# Designing a minibinder against a Phocaeicola peptidyl-arginine deiminase family protein

Target sequence: MQLTWPHAETDWAYMLEEVTACYLRLAYEIAIREPLLIVAPGTESVRKLLEEKLPQRATQNIRYFSCPTNDTWARDHAFLTVVNQEGNELLDFTFNGWGGKFEASLDNAINARLKDTLHGKYVDCLDFILEGGSVETDGKGTLLTTAECLLNPNRNPQFDRAHIEVLLGERLGLHLFPLVGTWLFGR

Starting binder sequence: DDDDDVLEFFRRMIAQLSGDARSIISQLVQFFRRHPDDDDDDDEFLETFLELFQEMVSLHRRRERRRRQ

The predicted pose of the binder on its target:
Amino acid sequence: MQLTWPHAETDWAYMLEEVTACYLRLAYEIAIREPLLIVAPGTESVRKLLEEKLPQRATQNIRYFSCPTNDTWARDHAFLTVVNQEGNELLDFTFNGWGGKFEASLDNAINARLKDTLHGKYVDCLDFILEGGSVETDGKGTLLTTAECLLNPNRNPQFDRAHIEVLLGERLGLHLFPLVGTWLFGR
Amino acid sequence: DDDDDVLEFFRRMIAQLSGDARSIISQLVQFFRRHPDDDDDDDEFLETFLELFQEMVSLHRRRERRRRQ
């Protein structure tokens, strides 16, 4: 799992102690169960905090990556990972701050900076805007998203419906089951 | 099936949240789904997850109220 750690240059600045305490608990519960990657502009203070507060069984599973960040929306800008017979594919879609609502230029660059540190094949999908938070998946080869979100002119105005359907089906390795106002992809 | 009911409750709560809060809460729901309970630890993990979930929702709602001002 990947977390972008809160810091003073984010909208969290006025409640940084409270949100940091919450992320500390979150880091513990994740790291005792699975590998955790923490992304922050400065990771040394985060590492010192976690090593001070958490047991070794948690901290041994934590990795750190220093990179400029805008906010803590890791799911929306992180890789979409496709697992296939050849291994993992790390799909890097563009995140533009939910249609330009928020500044996202630093967050959008995180995946390209990470690609050499992760296991899996990096796949450049930056020609298409997709937020990971806009998709629902069962983790077993079924994915649900909405046509309204992806057809919004502030996302991908250069692609029509048919183009998006083909592009997502091909890049995700899934079949499209079109529903009214909803796209269902599955095997 | 109790796990499916809990996940459906979280999905309904996510649908009521603004885009900012959906990001981290969706991530927590997916984390919970990846770690099905062991018999001995199930109640403690579910209770801990619910506490973290509620705290994250509360923090995000407080941030949103401030942004609207």

Every structure and effect on binding described here was predicted by computer, and should be read as a plausible estimate rather than a measurement.

## The binder's third helix

The first mutant, p.Met56Phe, changed a binder methionine that lay against the target's Cys22 and Tyr23. Predicted affinity was higher. Phenylalanine kept those neighbors and also reached the target's Leu26, so its broad ring probably covered this hydrophobic patch more fully. The mutant became the working design.

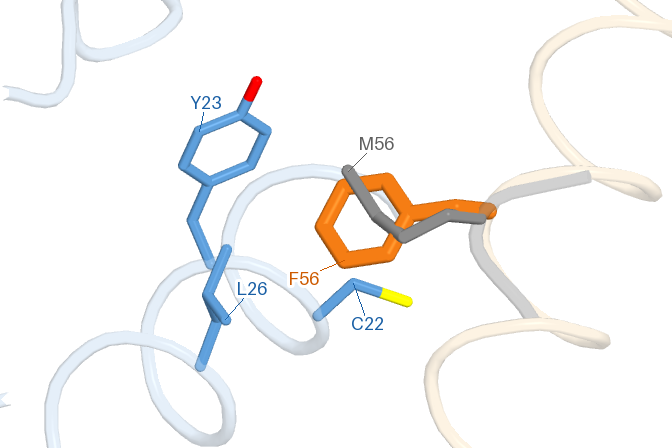
The p.Met56Phe substitution beside target Cys22, Tyr23 and Leu26, with the old side chain gray, the new one orange and target residues blue. The close-ups each come from a single predicted structure, whose polar contacts are dashed; the text follows the consensus of the predictions, so the two can differ.

Next came p.Leu59Met + p.Arg63Glu. The binder's Leu59 had nestled among target Trp12, Glu18, Val19 and Cys22, while its Arg63 touched target Asp11 and Trp12 and formed a salt bridge with Asp71. This mutant was expected to be a much weaker binder and yielded no reliable bound structure. Placing glutamate near acidic target residues may have caused repulsion, although the methionine could also have contributed.

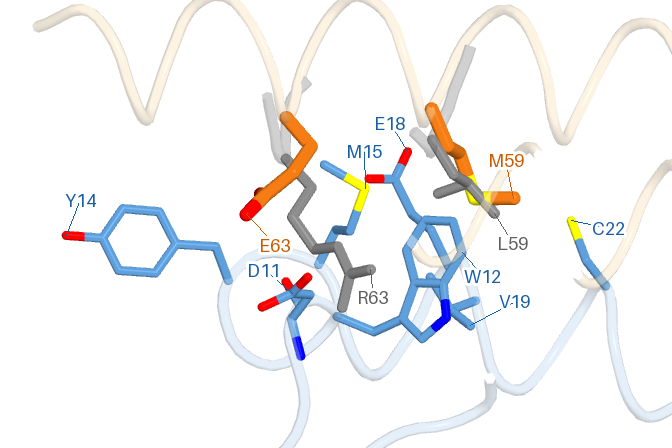
The p.Leu59Met + p.Arg63Glu substitutions, with target residues including Asp11, Trp12, Glu18, Val19 and Cys22.

In p.Phe10Met + p.Phe56Met, binder Phe10 had no persistent target contact, whereas Phe56 covered target Cys22, Tyr23 and Leu26. The pair came out behind in the prediction. Met10 made no lasting contact either, and Met56 no longer reached Leu26. The binder's Gln27 also lost a hydrogen bond to the backbone of target Gln2. Giving up the ring at position 56 likely explained at least part of the decline.

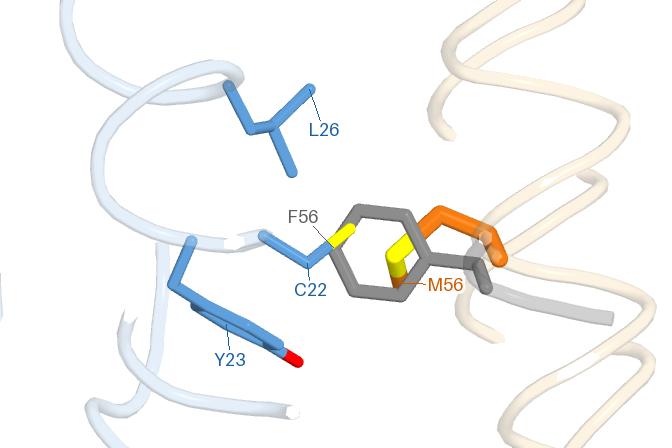
The p.Phe56Met substitution beside target Cys22, Tyr23 and Leu26.

With p.Arg67Leu, the binder gave up an arginine that touched target Phe102 and formed salt bridges with Asp11 and Asp71. The substitution was predicted to be harmful. Leucine still met Asp11 and Phe102 but could not pair with a charge. Although binder Arg63 picked up a bridge to Asp11, this acidic patch apparently preferred to have both arginines nearby.

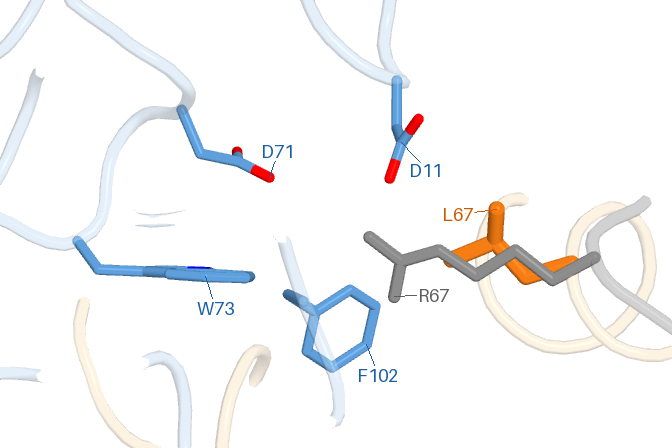
The p.Arg67Leu substitution with target Asp11, Asp71, Trp73 and Phe102.

## Around the target's Arg75 and Cys22

The p.Ser26Thr substitution altered a serine in the binder's second helix that rested against target Arg75 and hydrogen-bonded to it. Predicted affinity was lower. Threonine only grazed target Arg75 and Gly133, losing the hydrogen bond with nothing in its place. Its branched side chain may have held the hydroxyl at an unsuitable angle.

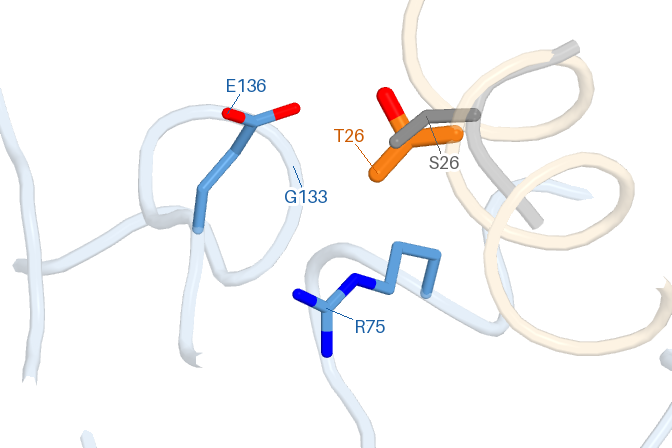
The p.Ser26Thr substitution with target Arg75, Gly133 and Glu136.

The mutant p.Phe56Met + p.Arg62Phe replaced the binder's ring over target Cys22, Tyr23 and Leu26, along with an arginine that touched target Met15 and paired with Glu18. It fell far behind in the prediction, and the binder could not be placed with any certainty. Reduced hydrophobic coverage and a missing salt bridge may have compounded each other.

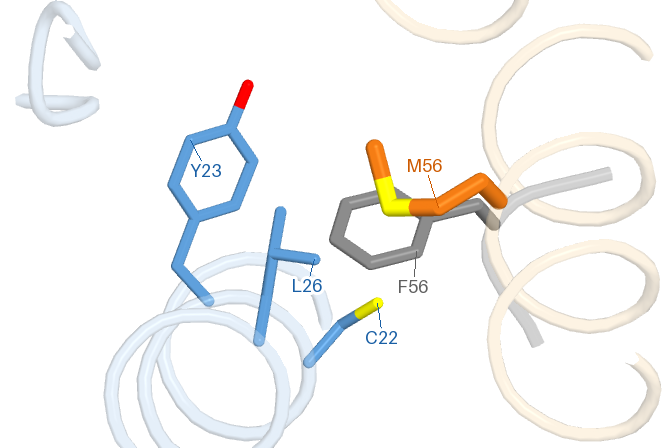
The p.Phe56Met substitution with target Cys22, Tyr23 and Leu26.

## Around the target's Trp98 and Arg33

In p.Gly19Leu, the starting point was a binder glycine that scarcely brushed target Trp98. The mutant was expected to be a stronger binder. Leucine settled against the tryptophan, presumably burying nonpolar surface that glycine had left open; it also generally suits a helix better than glycine does. The substitution joined Phe56 in the working design.

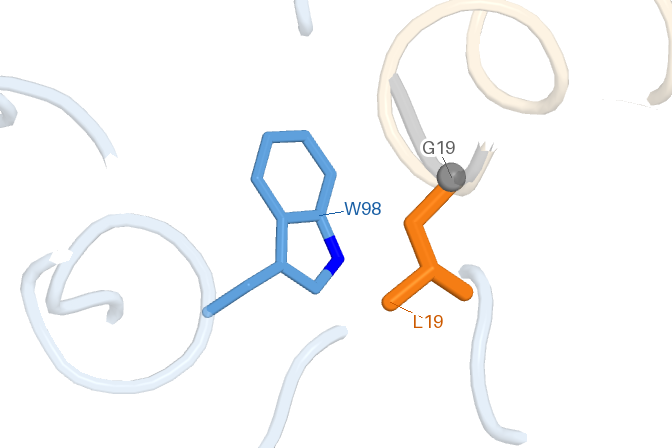
The p.Gly19Leu substitution beside target Trp98.

The p.Phe31His substitution exchanged a binder ring surrounded by target Met1, Glu29, Ile30, Arg33 and Glu34. Predicted affinity was much lower, and no dependable complex emerged. The smaller, more polar histidine was probably a poor match for a site lined by methionine, isoleucine and the hydrocarbon portions of charged side chains.

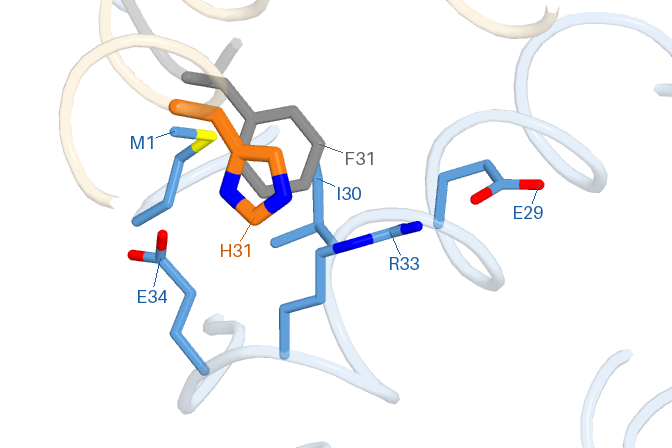
The p.Phe31His substitution among target Met1, Glu29, Ile30, Arg33 and Glu34.

Neighboring binder residues changed together in p.Leu19Ile + p.Asp20Ser. Leu19 had leaned on target Trp98, and Asp20 on target Trp73, Trp98 and Phe102. The combination was predicted to be harmful. Both replacements kept those partners, and Ser20 even added a hydrogen bond involving the backbone with Trp73. The contacts therefore did not explain the result, and neither substitution could be singled out.

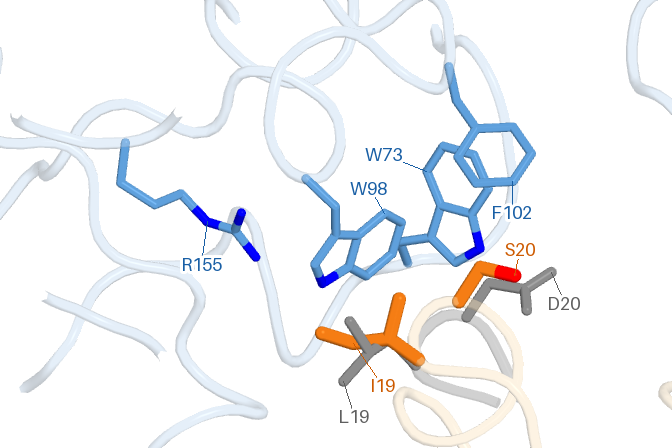
The p.Leu19Ile + p.Asp20Ser substitutions with target Trp73, Trp98, Phe102 and Arg155.

## Around the target's Arg25 and Gly133

The p.Glu55Gln substitution neutralized a binder glutamate that touched target Cys22 and formed a salt bridge with Arg25. Predicted affinity was essentially unchanged. Glutamine kept the Cys22 contact but lost the bridge, suggesting that this charge pair contributed little, perhaps because binder Glu51 also paired with Arg25. The working design retained Glu55.

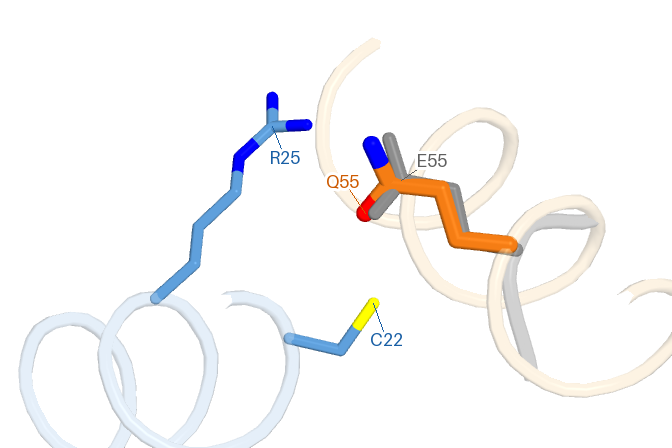
The p.Glu55Gln substitution beside target Cys22 and Arg25.

In p.Leu52Met + p.Phe56Trp, binder Leu52 had lain against target Arg25 and Leu26, and Phe56 against target Cys22, Tyr23 and Leu26. The mutant came out far behind in the prediction, without a trustworthy bound arrangement. Tryptophan may have been too bulky for a space that suited phenylalanine, but its effect could not be separated from that of the flexible methionine.

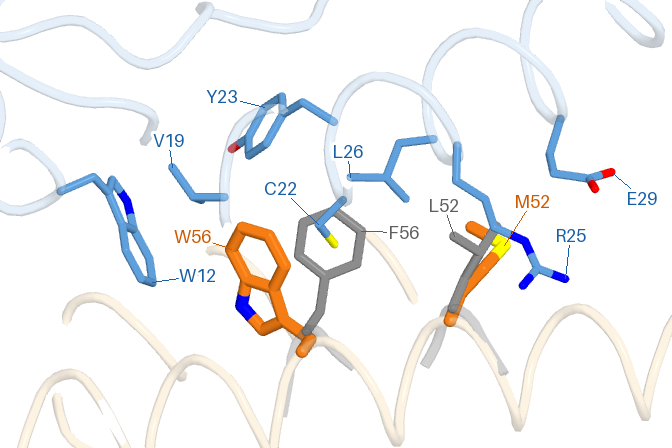
The p.Leu52Met + p.Phe56Trp substitutions, with target residues including Cys22, Tyr23, Arg25 and Leu26.

The mutant p.Ser26Gln + p.Phe32Tyr replaced the binder serine hydrogen-bonded to target Arg75 and a phenylalanine with no regular target contact. It came out ahead in the prediction. Gln26 lay against target Arg75 and Gly133 and hydrogen-bonded to the Gly133 backbone, while binder Gln30 gained contact with Arg75. Tyr32 still had no steady partner on the target. Glutamine's reach, which supplied a replacement hydrogen bond where threonine had not, was a plausible explanation, though tyrosine might have helped indirectly. Both substitutions entered the working design.

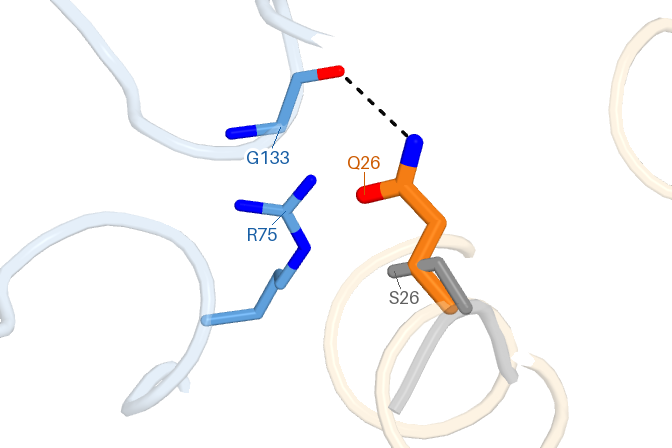
The p.Ser26Gln substitution beside target Arg75 and Gly133.

With p.Glu51Asp, a binder side chain that formed a salt bridge with target Arg25 became shorter. The change was predicted to be harmless but offered no clear gain, so Glu51 stayed. Aspartate preserved the bridge, perhaps because the flexible arginine could accommodate either length.

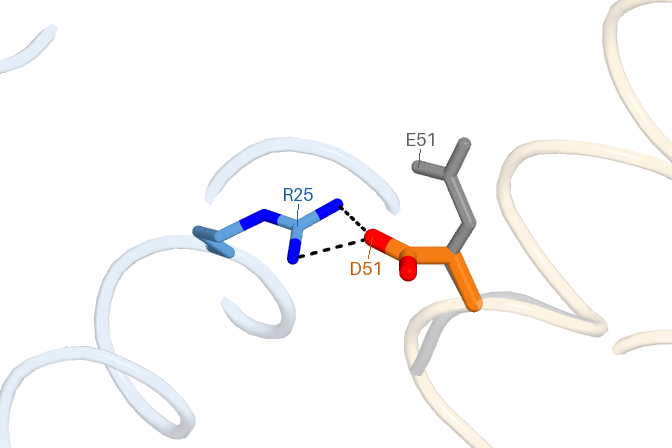
The p.Glu51Asp substitution beside target Arg25.

## Polar and aromatic contacts across the interface

The p.Phe31His substitution was then made in the updated working design, where binder Phe31 still sat among target Met1, Glu29, Ile30, Arg33 and Glu34. A weaker binder was expected from the prediction. This time a complex was modelled, with histidine hydrogen-bonded to Glu34 and the Glu29 backbone. However, binder Gln27, Leu28 and Gln30 lost contact with target Met1, Leu26 and Arg75, respectively. The new hydrogen bonds apparently did not compensate for looser packing nearby.

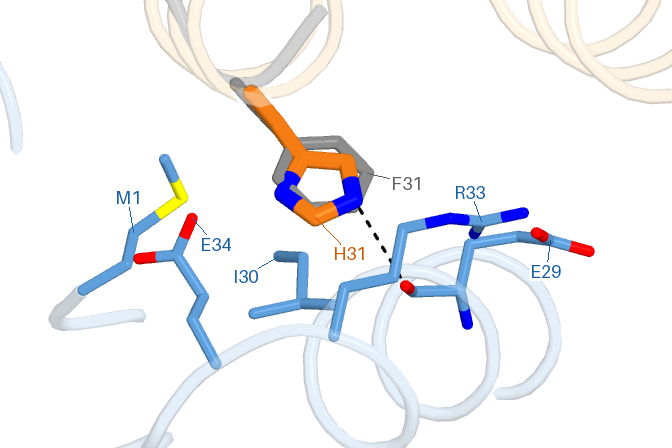
The p.Phe31His substitution with target Met1, Glu29, Ile30, Arg33 and Glu34.

Another mutant repeated p.Glu55Gln, changing the binder glutamate that touched target Cys22 and paired with Arg25. It finished about level in the prediction and was not carried forward. The Cys22 contact survived, while the bridge disappeared and binder Leu59 lost touch with target Met15. Once more, the charge at position 55 seemed dispensable.

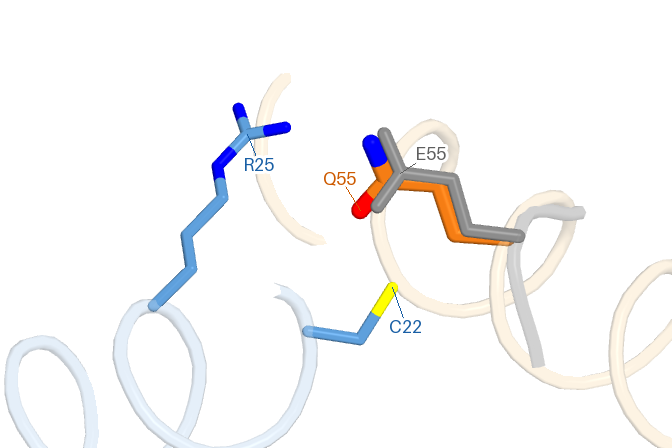
The p.Glu55Gln substitution with target Cys22 and Arg25.

In a binder loop, p.His35Gln replaced a histidine that touched target Arg33 and Glu34 and hydrogen-bonded to the latter. Predicted affinity stayed about the same. Glutamine retained only the Arg33 contact, implying that the hydrogen bond added little, as is common where water can compete. The working design kept His35.

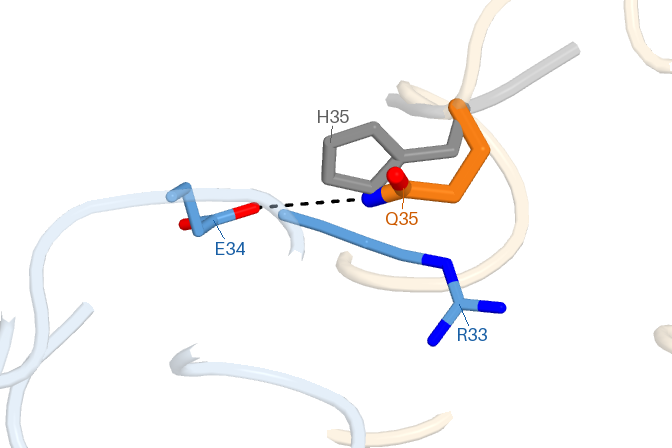
The p.His35Gln substitution beside target Arg33 and Glu34.

The p.Ser23Thr substitution added a methyl group to a binder serine that lay against target Trp73 and hydrogen-bonded to Asp76. It was predicted to be very harmful. Threonine kept both interactions and also touched target Arg75, which gained a hydrogen bond to binder Gln26 but lost its hydrogen bond and packing with binder Gln30. The methyl may have crowded this polar network, although the contacts alone hardly accounted for so large a decline.

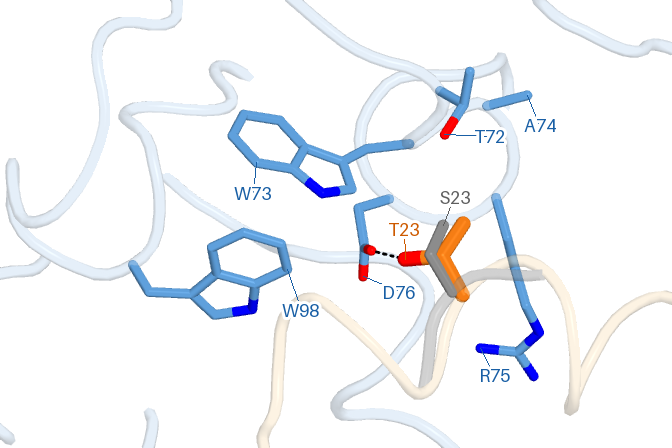
The p.Ser23Thr substitution, with target residues including Trp73, Arg75 and Asp76.

In p.Glu8Arg + p.Phe31His, binder Glu8 had no consistent target contact, while Phe31 occupied its site among target Met1, Glu29, Ile30, Arg33 and Glu34. The mutant was expected to be a far weaker binder, and its position on the target remained unresolved. His31 was the likelier cause, having lowered predicted affinity on its own, but the charge reversal at position 8 may have added to the effect.

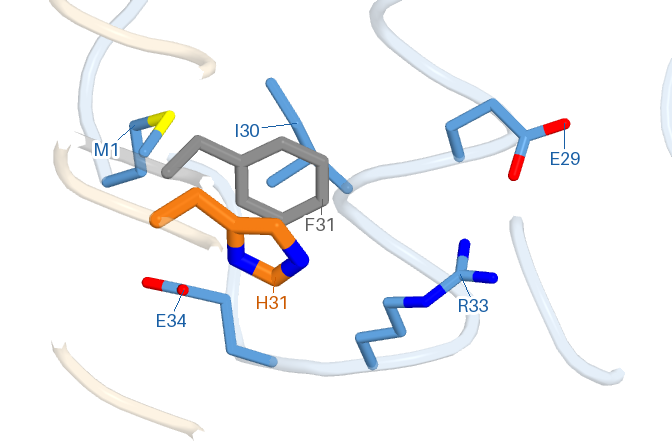
The p.Phe31His substitution surrounded by target Met1, Glu29, Ile30, Arg33 and Glu34.

## What the target wanted from a binder

The best design carried p.Gly19Leu + p.Ser26Gln + p.Phe32Tyr + p.Met56Phe, and its predicted affinity was much higher than that of the starting binder.

Final binder sequence: DDDDDVLEFFRRMIAQLSLDARSIIQQLVQFYRRHPDDDDDDDEFLETFLELFQEFVSLHRRRERRRRQ

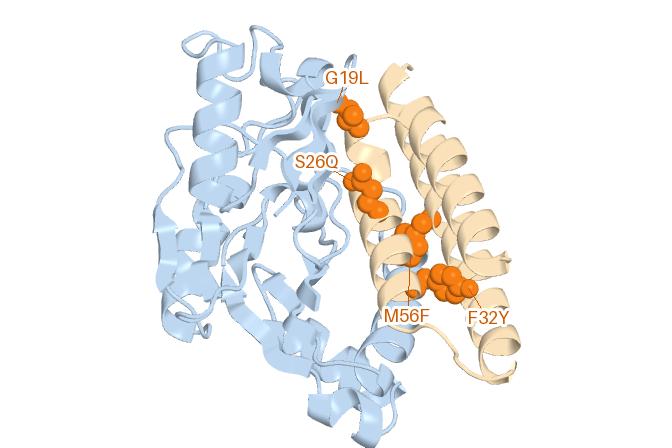
The final complex, with the target pale blue, the binder pale orange and side chains that differ from the start shown as orange spheres.

The predictions favored well-fitted hydrophobic side chains on the binder's second and third helices: Leu19 against target Trp98, Phe31 beside target Met1 and Ile30, and Phe56 over target Cys22, Tyr23 and Leu26. Binder Leu52 and Leu59 extended this surface, though neither was changed alone.

Among the binder's polar residues, the predictions favored a small serine at position 23 facing target Asp76, and glutamine at 26 reaching the target's Gly133 backbone, the latter tested only alongside Tyr32. They also favored arginine at 67 near target Asp11 and, less certainly, at 62 and 63 near target Glu18 and Asp71. Binder positions 35, 51 and 55 tolerated conservative changes.

The predictions argued against threonine at binder positions 23 and 26, histidine at 31, methionine at 56 and leucine at 67. Tryptophan at 56, phenylalanine at 62 and glutamate at 63 were also suspect, although each appeared only in a double mutant.